# Tuning a helical minibinder against a Bacteroidota carrier domain

The surface this binder covered was mostly helical: a patch of valine, leucine and isoleucine side chains, bordered by acidic and other polar residues. It belongs to a carrier domain-containing protein from Bacteroidota, and the sequence here may be just one domain of it.

Target sequence: MTKDEIKAEIKGVIEPYVMQKELLDNLSDEIQLIGDLKINSAHVVDIVLDIEEKYDITIDDESINKMNTIGEAIEVILEKMKKD

The 75-residue starting binder: PSPAEIVEIAAAELRARGKRVLEEYLREHGLTPAQYRAGERYIEKMVKVFNKFAGDRPAEVAERFIEMFKEYLAQ

Co-folded model of the target and the binder:
Amino acid sequence: MTKDEIKAEIKGVIEPYVMQKELLDNLSDEIQLIGDLKINSAHVVDIVLDIEEKYDITIDDESINKMNTIGEAIEVILEKMKKD
Amino acid sequence: PSPAEIVEIAAAELRARGKRVLEEYLREHGLTPAQYRAGERYIEKMVKVFNKFAGDRPAEVAERFIEMFKEYLAQ
Repeated sequence: MTKDEIKAEIKGVIEPYVMQKELLDNLSDEIQLIGDLKINSAHVVDIVLDIEEKYDITIDDESINKMNTIGEAIEVILEKMKKD
Repeated sequence: PSPAEIVEIAAAELRARGKRVLEEYLREHGLTPAQYRAGERYIEKMVKVFNKFAGDRPAEVAERFIEMFKEYLAQ
């Protein structure tokens, strides 16, 4: 899958938790999950579990530490999909 | 204590509270072995996300994490 395809799918996964839906219209890689999108940090657990199920991957501790922005989340997903 | 130490202490308490919530749920409602293991995996993810995203209000954030875990178990 391409980076753009994953971003579009992530947009759908996070949409229920995003307060300002307008940010989803122009989702740049630098947008921060907590700081910019204002996603409740407790909902991040649900988002991670949904992503793991969607792509059949495991997001480990080290990967969670890297997932600060949309771009970083996409890179983690691409990485884990390659390793299957 | 330093800010990092405060988060570490709060994370350890969150793990312990999550375990108590899981055990109480098991005692009161029962869980299959698969459900119990899923609860344990949830707790581990919860603690890791908490360590990353607790911010400047770790006690308040921990309460929301526990609320979400209880909802997860009750689904």

In the starting complex, binder residues Y42, V49 and F53 on helix 2 and F65 on helix 3 gathered around the target's V44, V45 and L49, while lysines reached toward the polar rim. All structures and outcomes here were computed, not measured.

Each step applied one or more swaps to the baseline, meaning the best design up to that point.

## 1. M68D

The binder's M68, on helix 3, lay against target residues A42 and H43. Swapping it for aspartate was predicted to be neutral, and the baseline stayed. The new carboxylate sat near the target's negatively charged D46, so this position seemed to tolerate both lost packing and some repulsion.

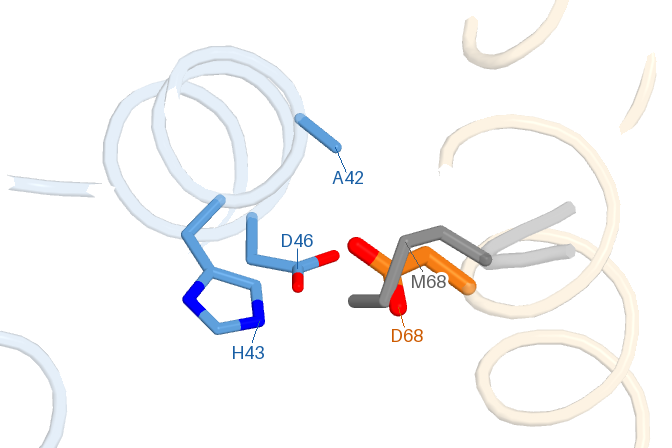
M68D beside A42, H43 and D46, with the old side chain in gray, the new one in orange and target residues in blue. These views use one predicted model apiece and draw its polar contacts as dashes; the discussion ignores those that don't recur across predictions.

## 2. K52S

On binder helix 2, K52 rested on the target's I64 and N65 and hydrogen-bonded to N68 and the N65 backbone. Serine ranked about the same and was not kept. It only grazed I64 and N65, but a new salt bridge from binder R41 to target E52 may have compensated.

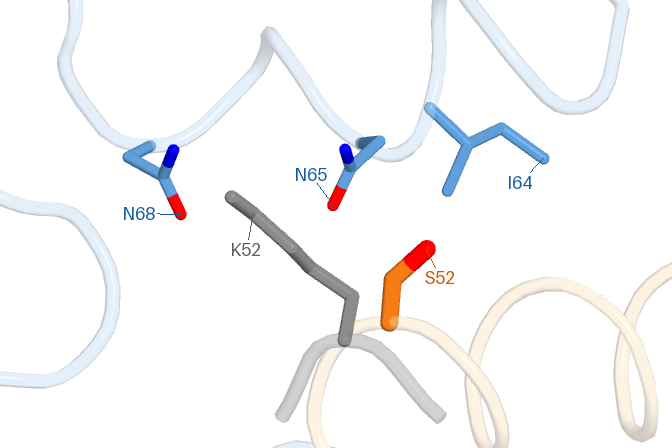
K52S with target residues I64, N65 and N68.

## 3. F53Q/F65A

Binder F53 covered the target's I34, S41 and V44, while F65 covered S41, A42 and V45. The calculation disfavored replacing them together. The variant could not be placed reliably on the target. Losing two aromatic rings plausibly stripped away hydrophobic packing, though their separate costs were unknown.

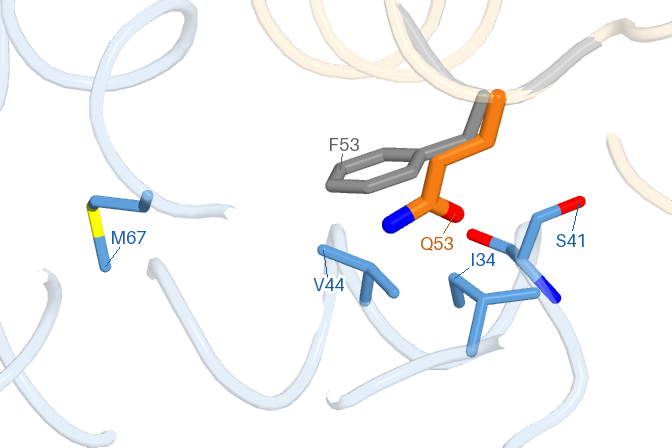
F53Q laid onto the earlier design's pose, near target I34, S41, V44 and M67.

## 4. K48Q

K48, on binder helix 2, leaned on the target's D61 and formed a salt bridge with it. With glutamine there, the design was far more likely to bind, by the model, and became the baseline.

Q48 hydrogen-bonded to D61 and touched target I64 as well. Elsewhere, binder M46 reached target V45, and binder K52 bonded to the I64 backbone. A shorter, uncharged side chain may have let the helix settle more snugly.

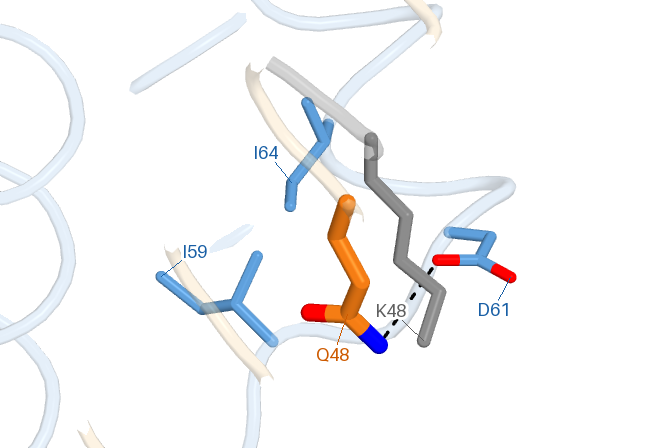
K48Q among target residues I59, D61 and I64.

## 5. F65M

In this baseline, the binder's F65 sat on target A42 and V45. Methionine ranked worse. It reached only A42, suggesting that a flexible chain covered the patch less well than a flat ring. Binder Y42 gained a hydrogen bond to target D46, but the two gained in step 4 disappeared.

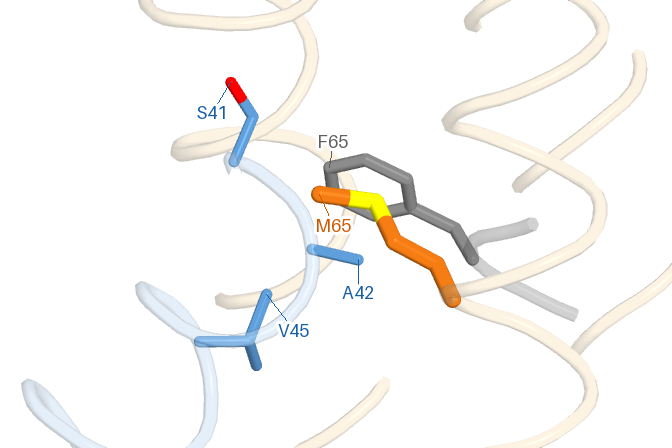
F65M facing target S41, A42 and V45.

## 6. K70R

K70, on binder helix 3, made no consistent contact with the target. Arginine left the ranking essentially unchanged and was not adopted. It found no lasting partner either, as might be expected of a conservative swap outside the interface.

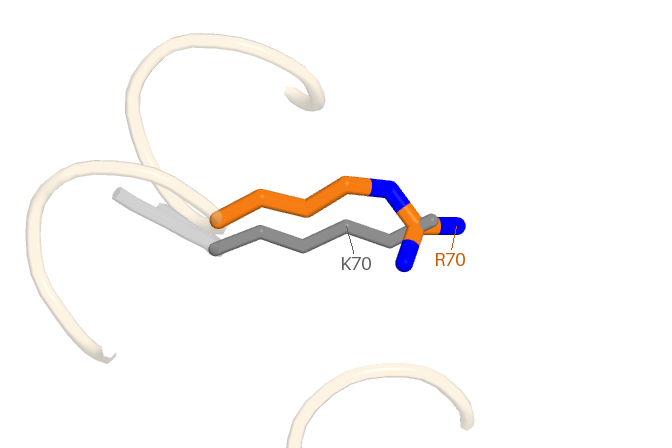
K70R, with no target residue near enough to draw.

## 7. K45I/F65M

Binder K45, on helix 2, stretched across target V45, V48 and L49, forming a salt bridge with E52 and a hydrogen bond to the I59 backbone. Binder F65 touched A42 and V45. The double swap was predicted to destabilize the complex.

Isoleucine kept the packing but could not make the polar links, which binder R41 took over. M65 again missed V45. Since F65M alone had been disfavored, the effect of K45I remained unclear.

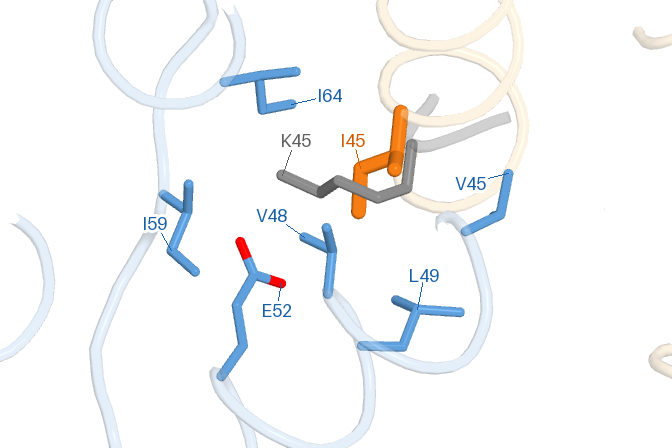
K45I with target V45, V48, L49, E52, I59 and I64.

## 8. L26A/F65H

The binder's L26, on helix 1, had no regular target partner, whereas F65 met target A42 and V45. This pair was predicted to be deleterious. Histidine held on to A42 alone, and binder M46 also lost V45. Both hydrogen bonds from step 4 vanished. With A26 still off the interface, F65H was the likelier cause, though this step could not separate them.

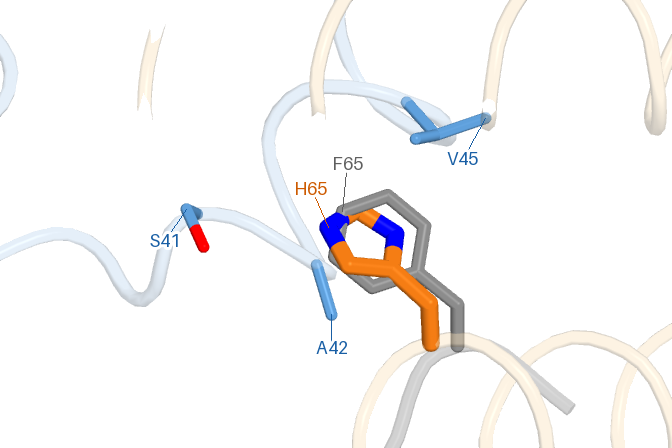
F65H next to target S41, A42 and V45.

## 9. F53Y

The ring of binder F53 lay against target I34, S41 and V44. Tyrosine was favored by the calculation and joined K48Q in the baseline.

Y53 kept the same neighbors, while binder K52 moved a backbone hydrogen bond from target N65 to M67. The added hydroxyl may have suited this partly polar edge, but it showed no hydrogen bond to the target, and the contacts did not clearly explain the gain.

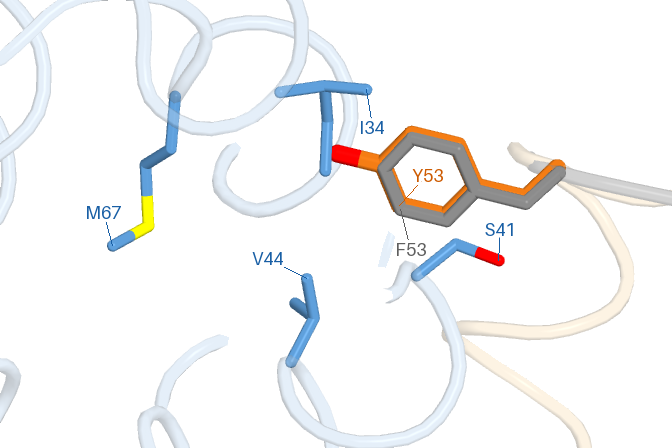
F53Y against target I34, S41, V44 and M67.

## 10. Y53M/M68Y

Binder Y53 covered target I34, S41 and V44, and binder M68 touched A42 and H43. The variant with both swaps ranked far worse.

M53 retained its partners and Y68 added packing and a hydrogen bond with target N40, but binder K52 lost its bonds to the I64 and M67 backbone. Either the missing ring at 53 or the extra bulk at 68 could have disturbed the fit.

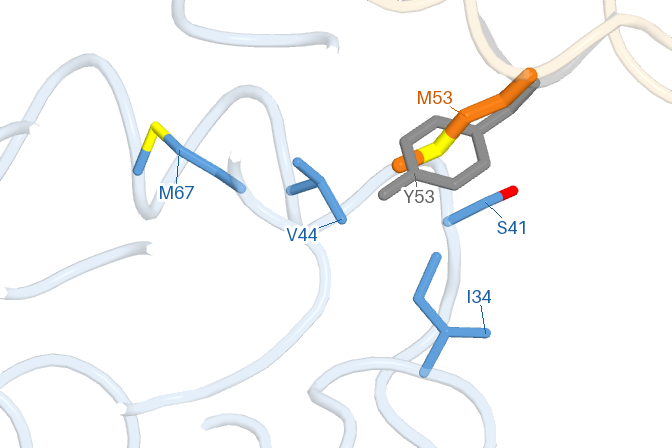
Y53M and the target's I34, S41, V44 and M67.

## 11. F65I

Binder F65 now spanned target S41, A42 and V45. By the model, isoleucine made the design far less likely to bind. No dependable bound arrangement emerged. Hydrophobicity alone was apparently insufficient, perhaps because a short, branched side chain could not mimic the ring's shape.

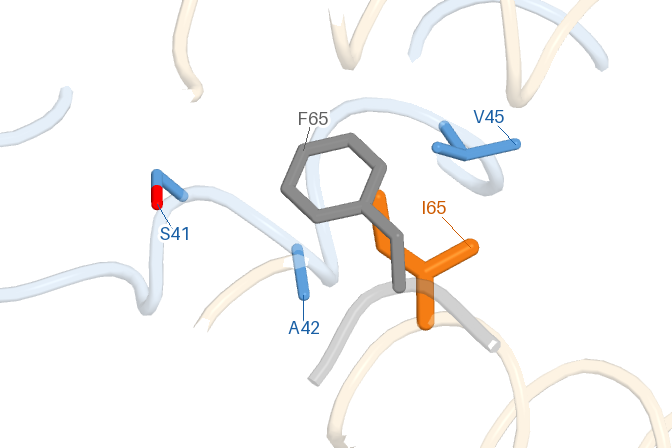
F65I near target S41, A42 and V45.

## 12. R41N/R64S

Two binder arginines skimmed the target, R41 on helix 2 at L49 and R64 on helix 3 at A42. Replacing both was disfavored. The new residues were just as peripheral. Despite some gains elsewhere, binder K45 lost target V45, and Q48 lost its bond to target D61. Removing two positive charges may also have reduced the predicted attraction to this acidic protein.

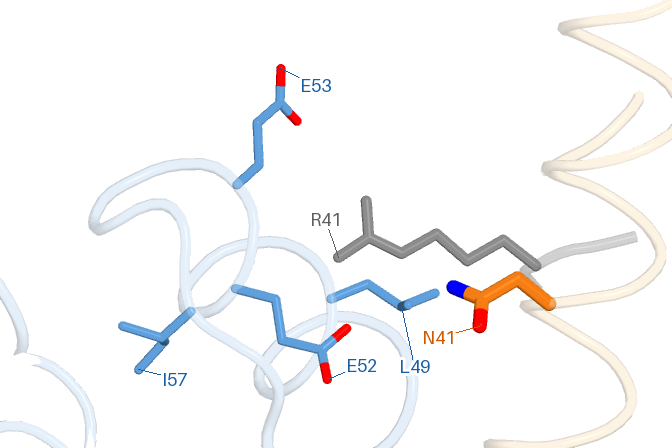
R41N with target L49, E52, E53 and I57.

## 13. F65R

Arginine replaced the binder ring that rested on target S41, A42 and V45. The swap was predicted to destabilize the complex. R65 contacted only A42, and binder K45 and M46 also slipped off V45. A charged group was probably a poor match for this largely nonpolar spot.

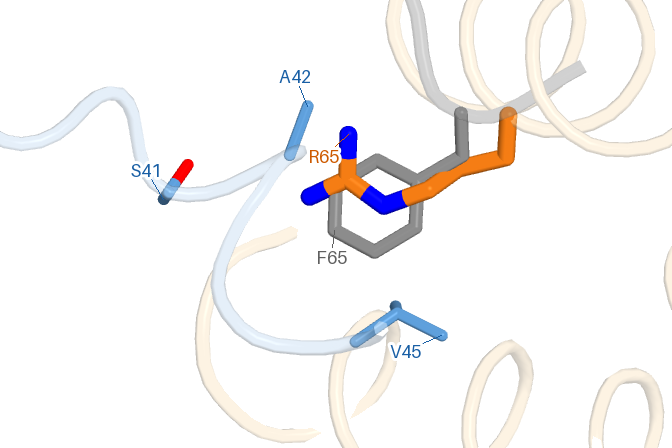
F65R beside the target's S41, A42 and V45.

## 14. Y42Q

Y42, on binder helix 2, lay across target V45 and L49. Glutamine was predicted to be strongly deleterious. The binder's placement became uncertain, so no new contacts could be assigned. A smaller, polar side chain presumably could not cover those two hydrophobic residues as the ring had.

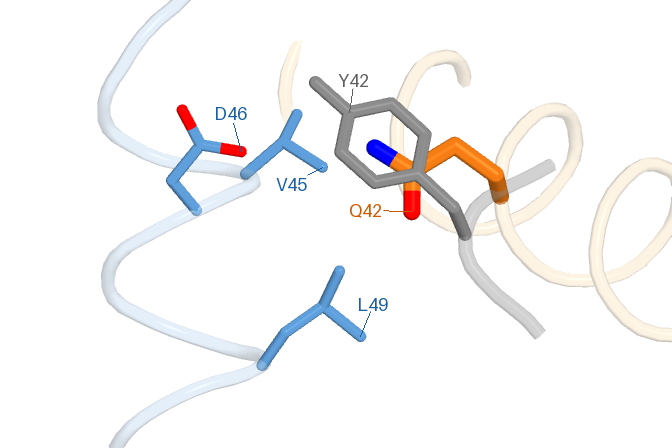
Y42Q with target V45, D46 and L49.

## 15. F65H

Binder F65, in contact with target S41, A42 and V45, was changed to histidine with no accompanying swap. The design ranked worse. H65 kept only A42, binder K45 and M46 lost V45, and Q48 lost its bond to target D61. A smaller, more polar ring seemed unable to stand in for phenylalanine.

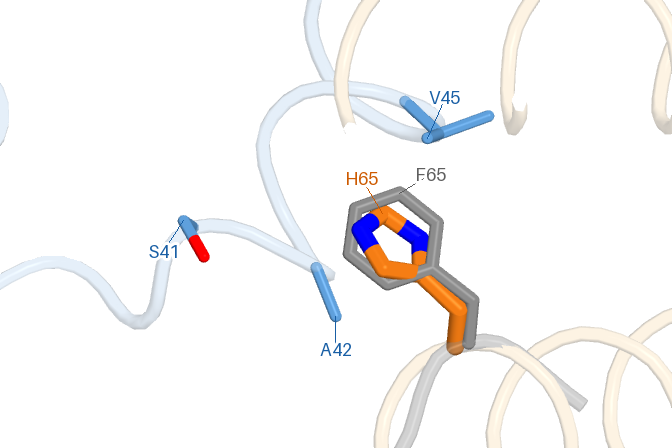
F65H at target residues S41, A42 and V45.

## 16. Q48M/M68N

Binder Q48 hydrogen-bonded to target D61 and touched I64, while binder M68 rested on A42 and H43. The calculation strongly favored this pair, and both swaps entered the baseline.

M48 lay along target D60, D61 and I64. The binder's N68 hydrogen-bonded to target H43, D46 and the A42 backbone. Broader packing at one site and a neutral amide among polar partners at the other could both have helped, but neither swap was tested alone.

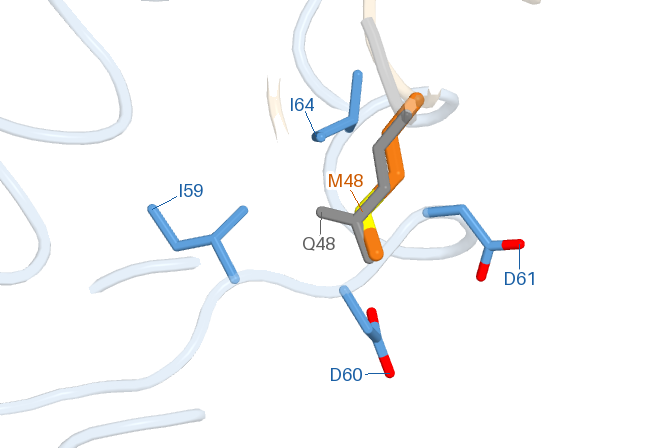
Q48M alongside target I59, D60, D61 and I64.

## 17. M46V

M46, on binder helix 2, touched the target's V45. Valine ranked far worse. It still met V45, although binder K45 lost packing against target E52, and M48 against D60. Valine's shorter reach and lower helix propensity may have mattered, since these modest contact changes hardly explained so large a drop.

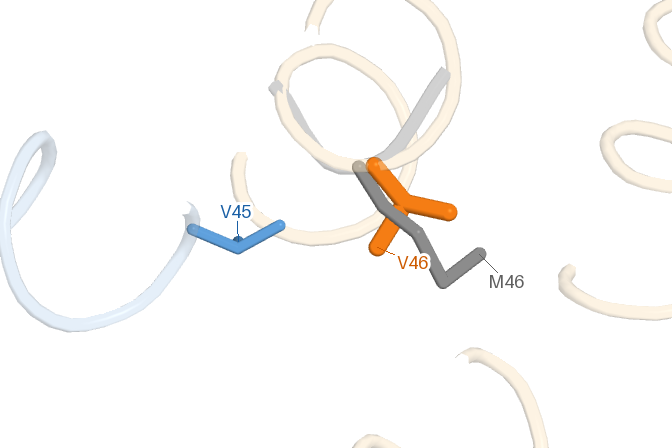
M46V opposite target V45.

## 18. K52H/R64E

Binder K52 lay on target I64 and N65, bonding to the target's N68 and the backbone of I64 and M67. Binder R64 brushed target N40, S41 and A42. With both swapped, the design was less likely to bind, by the model.

H52 bonded to target N65 and N68 but lacked the backbone links, and E64 stayed marginal. Those lost links or the added negative charge could have been responsible.

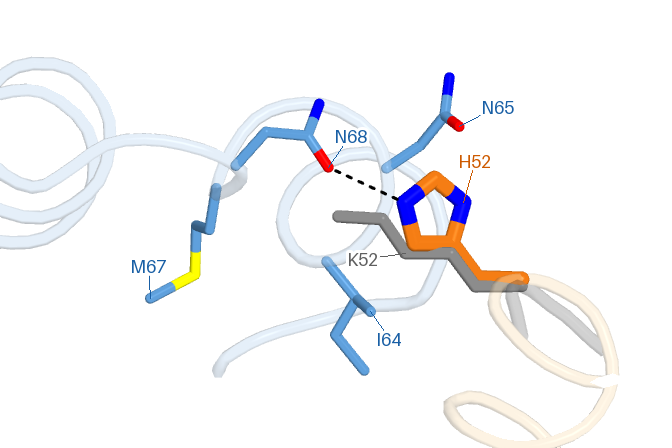
K52H among target I64, N65, M67 and N68.

## What this target wants from a binder

The best design came from step 16. It carried K48M/F53Y/M68N relative to the start, ranked far better than it, and had a confidently predicted interface.

Final sequence: PSPAEIVEIAAAELRARGKRVLEEYLREHGLTPAQYRAGERYIEKMVMVFNKYAGDRPAEVAERFIENFKEYLAQ

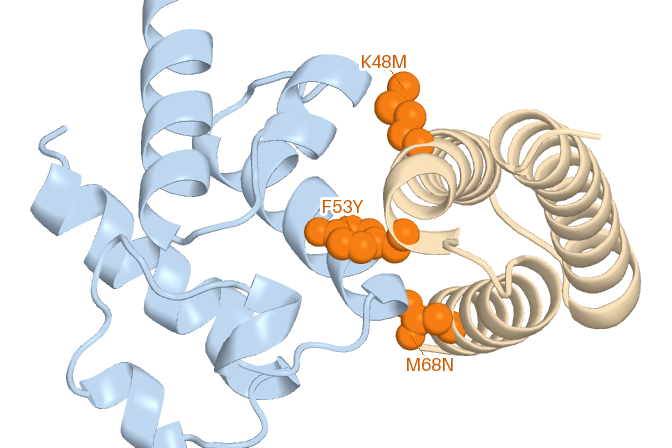
The final complex, with the target in pale blue, the binder in pale orange and side chains that differ from the start as orange spheres.

The predictions favored broad hydrophobic cover around the target's V44, V45 and L49, supplied by binder Y42, M46, V49, Y53 and F65. Phenylalanine outranked every alternative tried at 65, and tyrosine outranked phenylalanine at 53. V49 was never varied.

At the rim, they favored an uncharged side chain at binder position 48, even beside target D61, and the best combination paired methionine there with a hydrogen-bonding asparagine at 68. Binder K45 and K52 provided polar links to target side chains and backbone, although serine was tolerated at 52 in the starting design.

The calculations argued against giving up the ring at binder position 42, shortening M46 to valine, or putting a flexible, branched, polar or charged residue at 65. More tentatively, since the evidence came from paired swaps, they also disfavored stripping positive charge from the binder's periphery.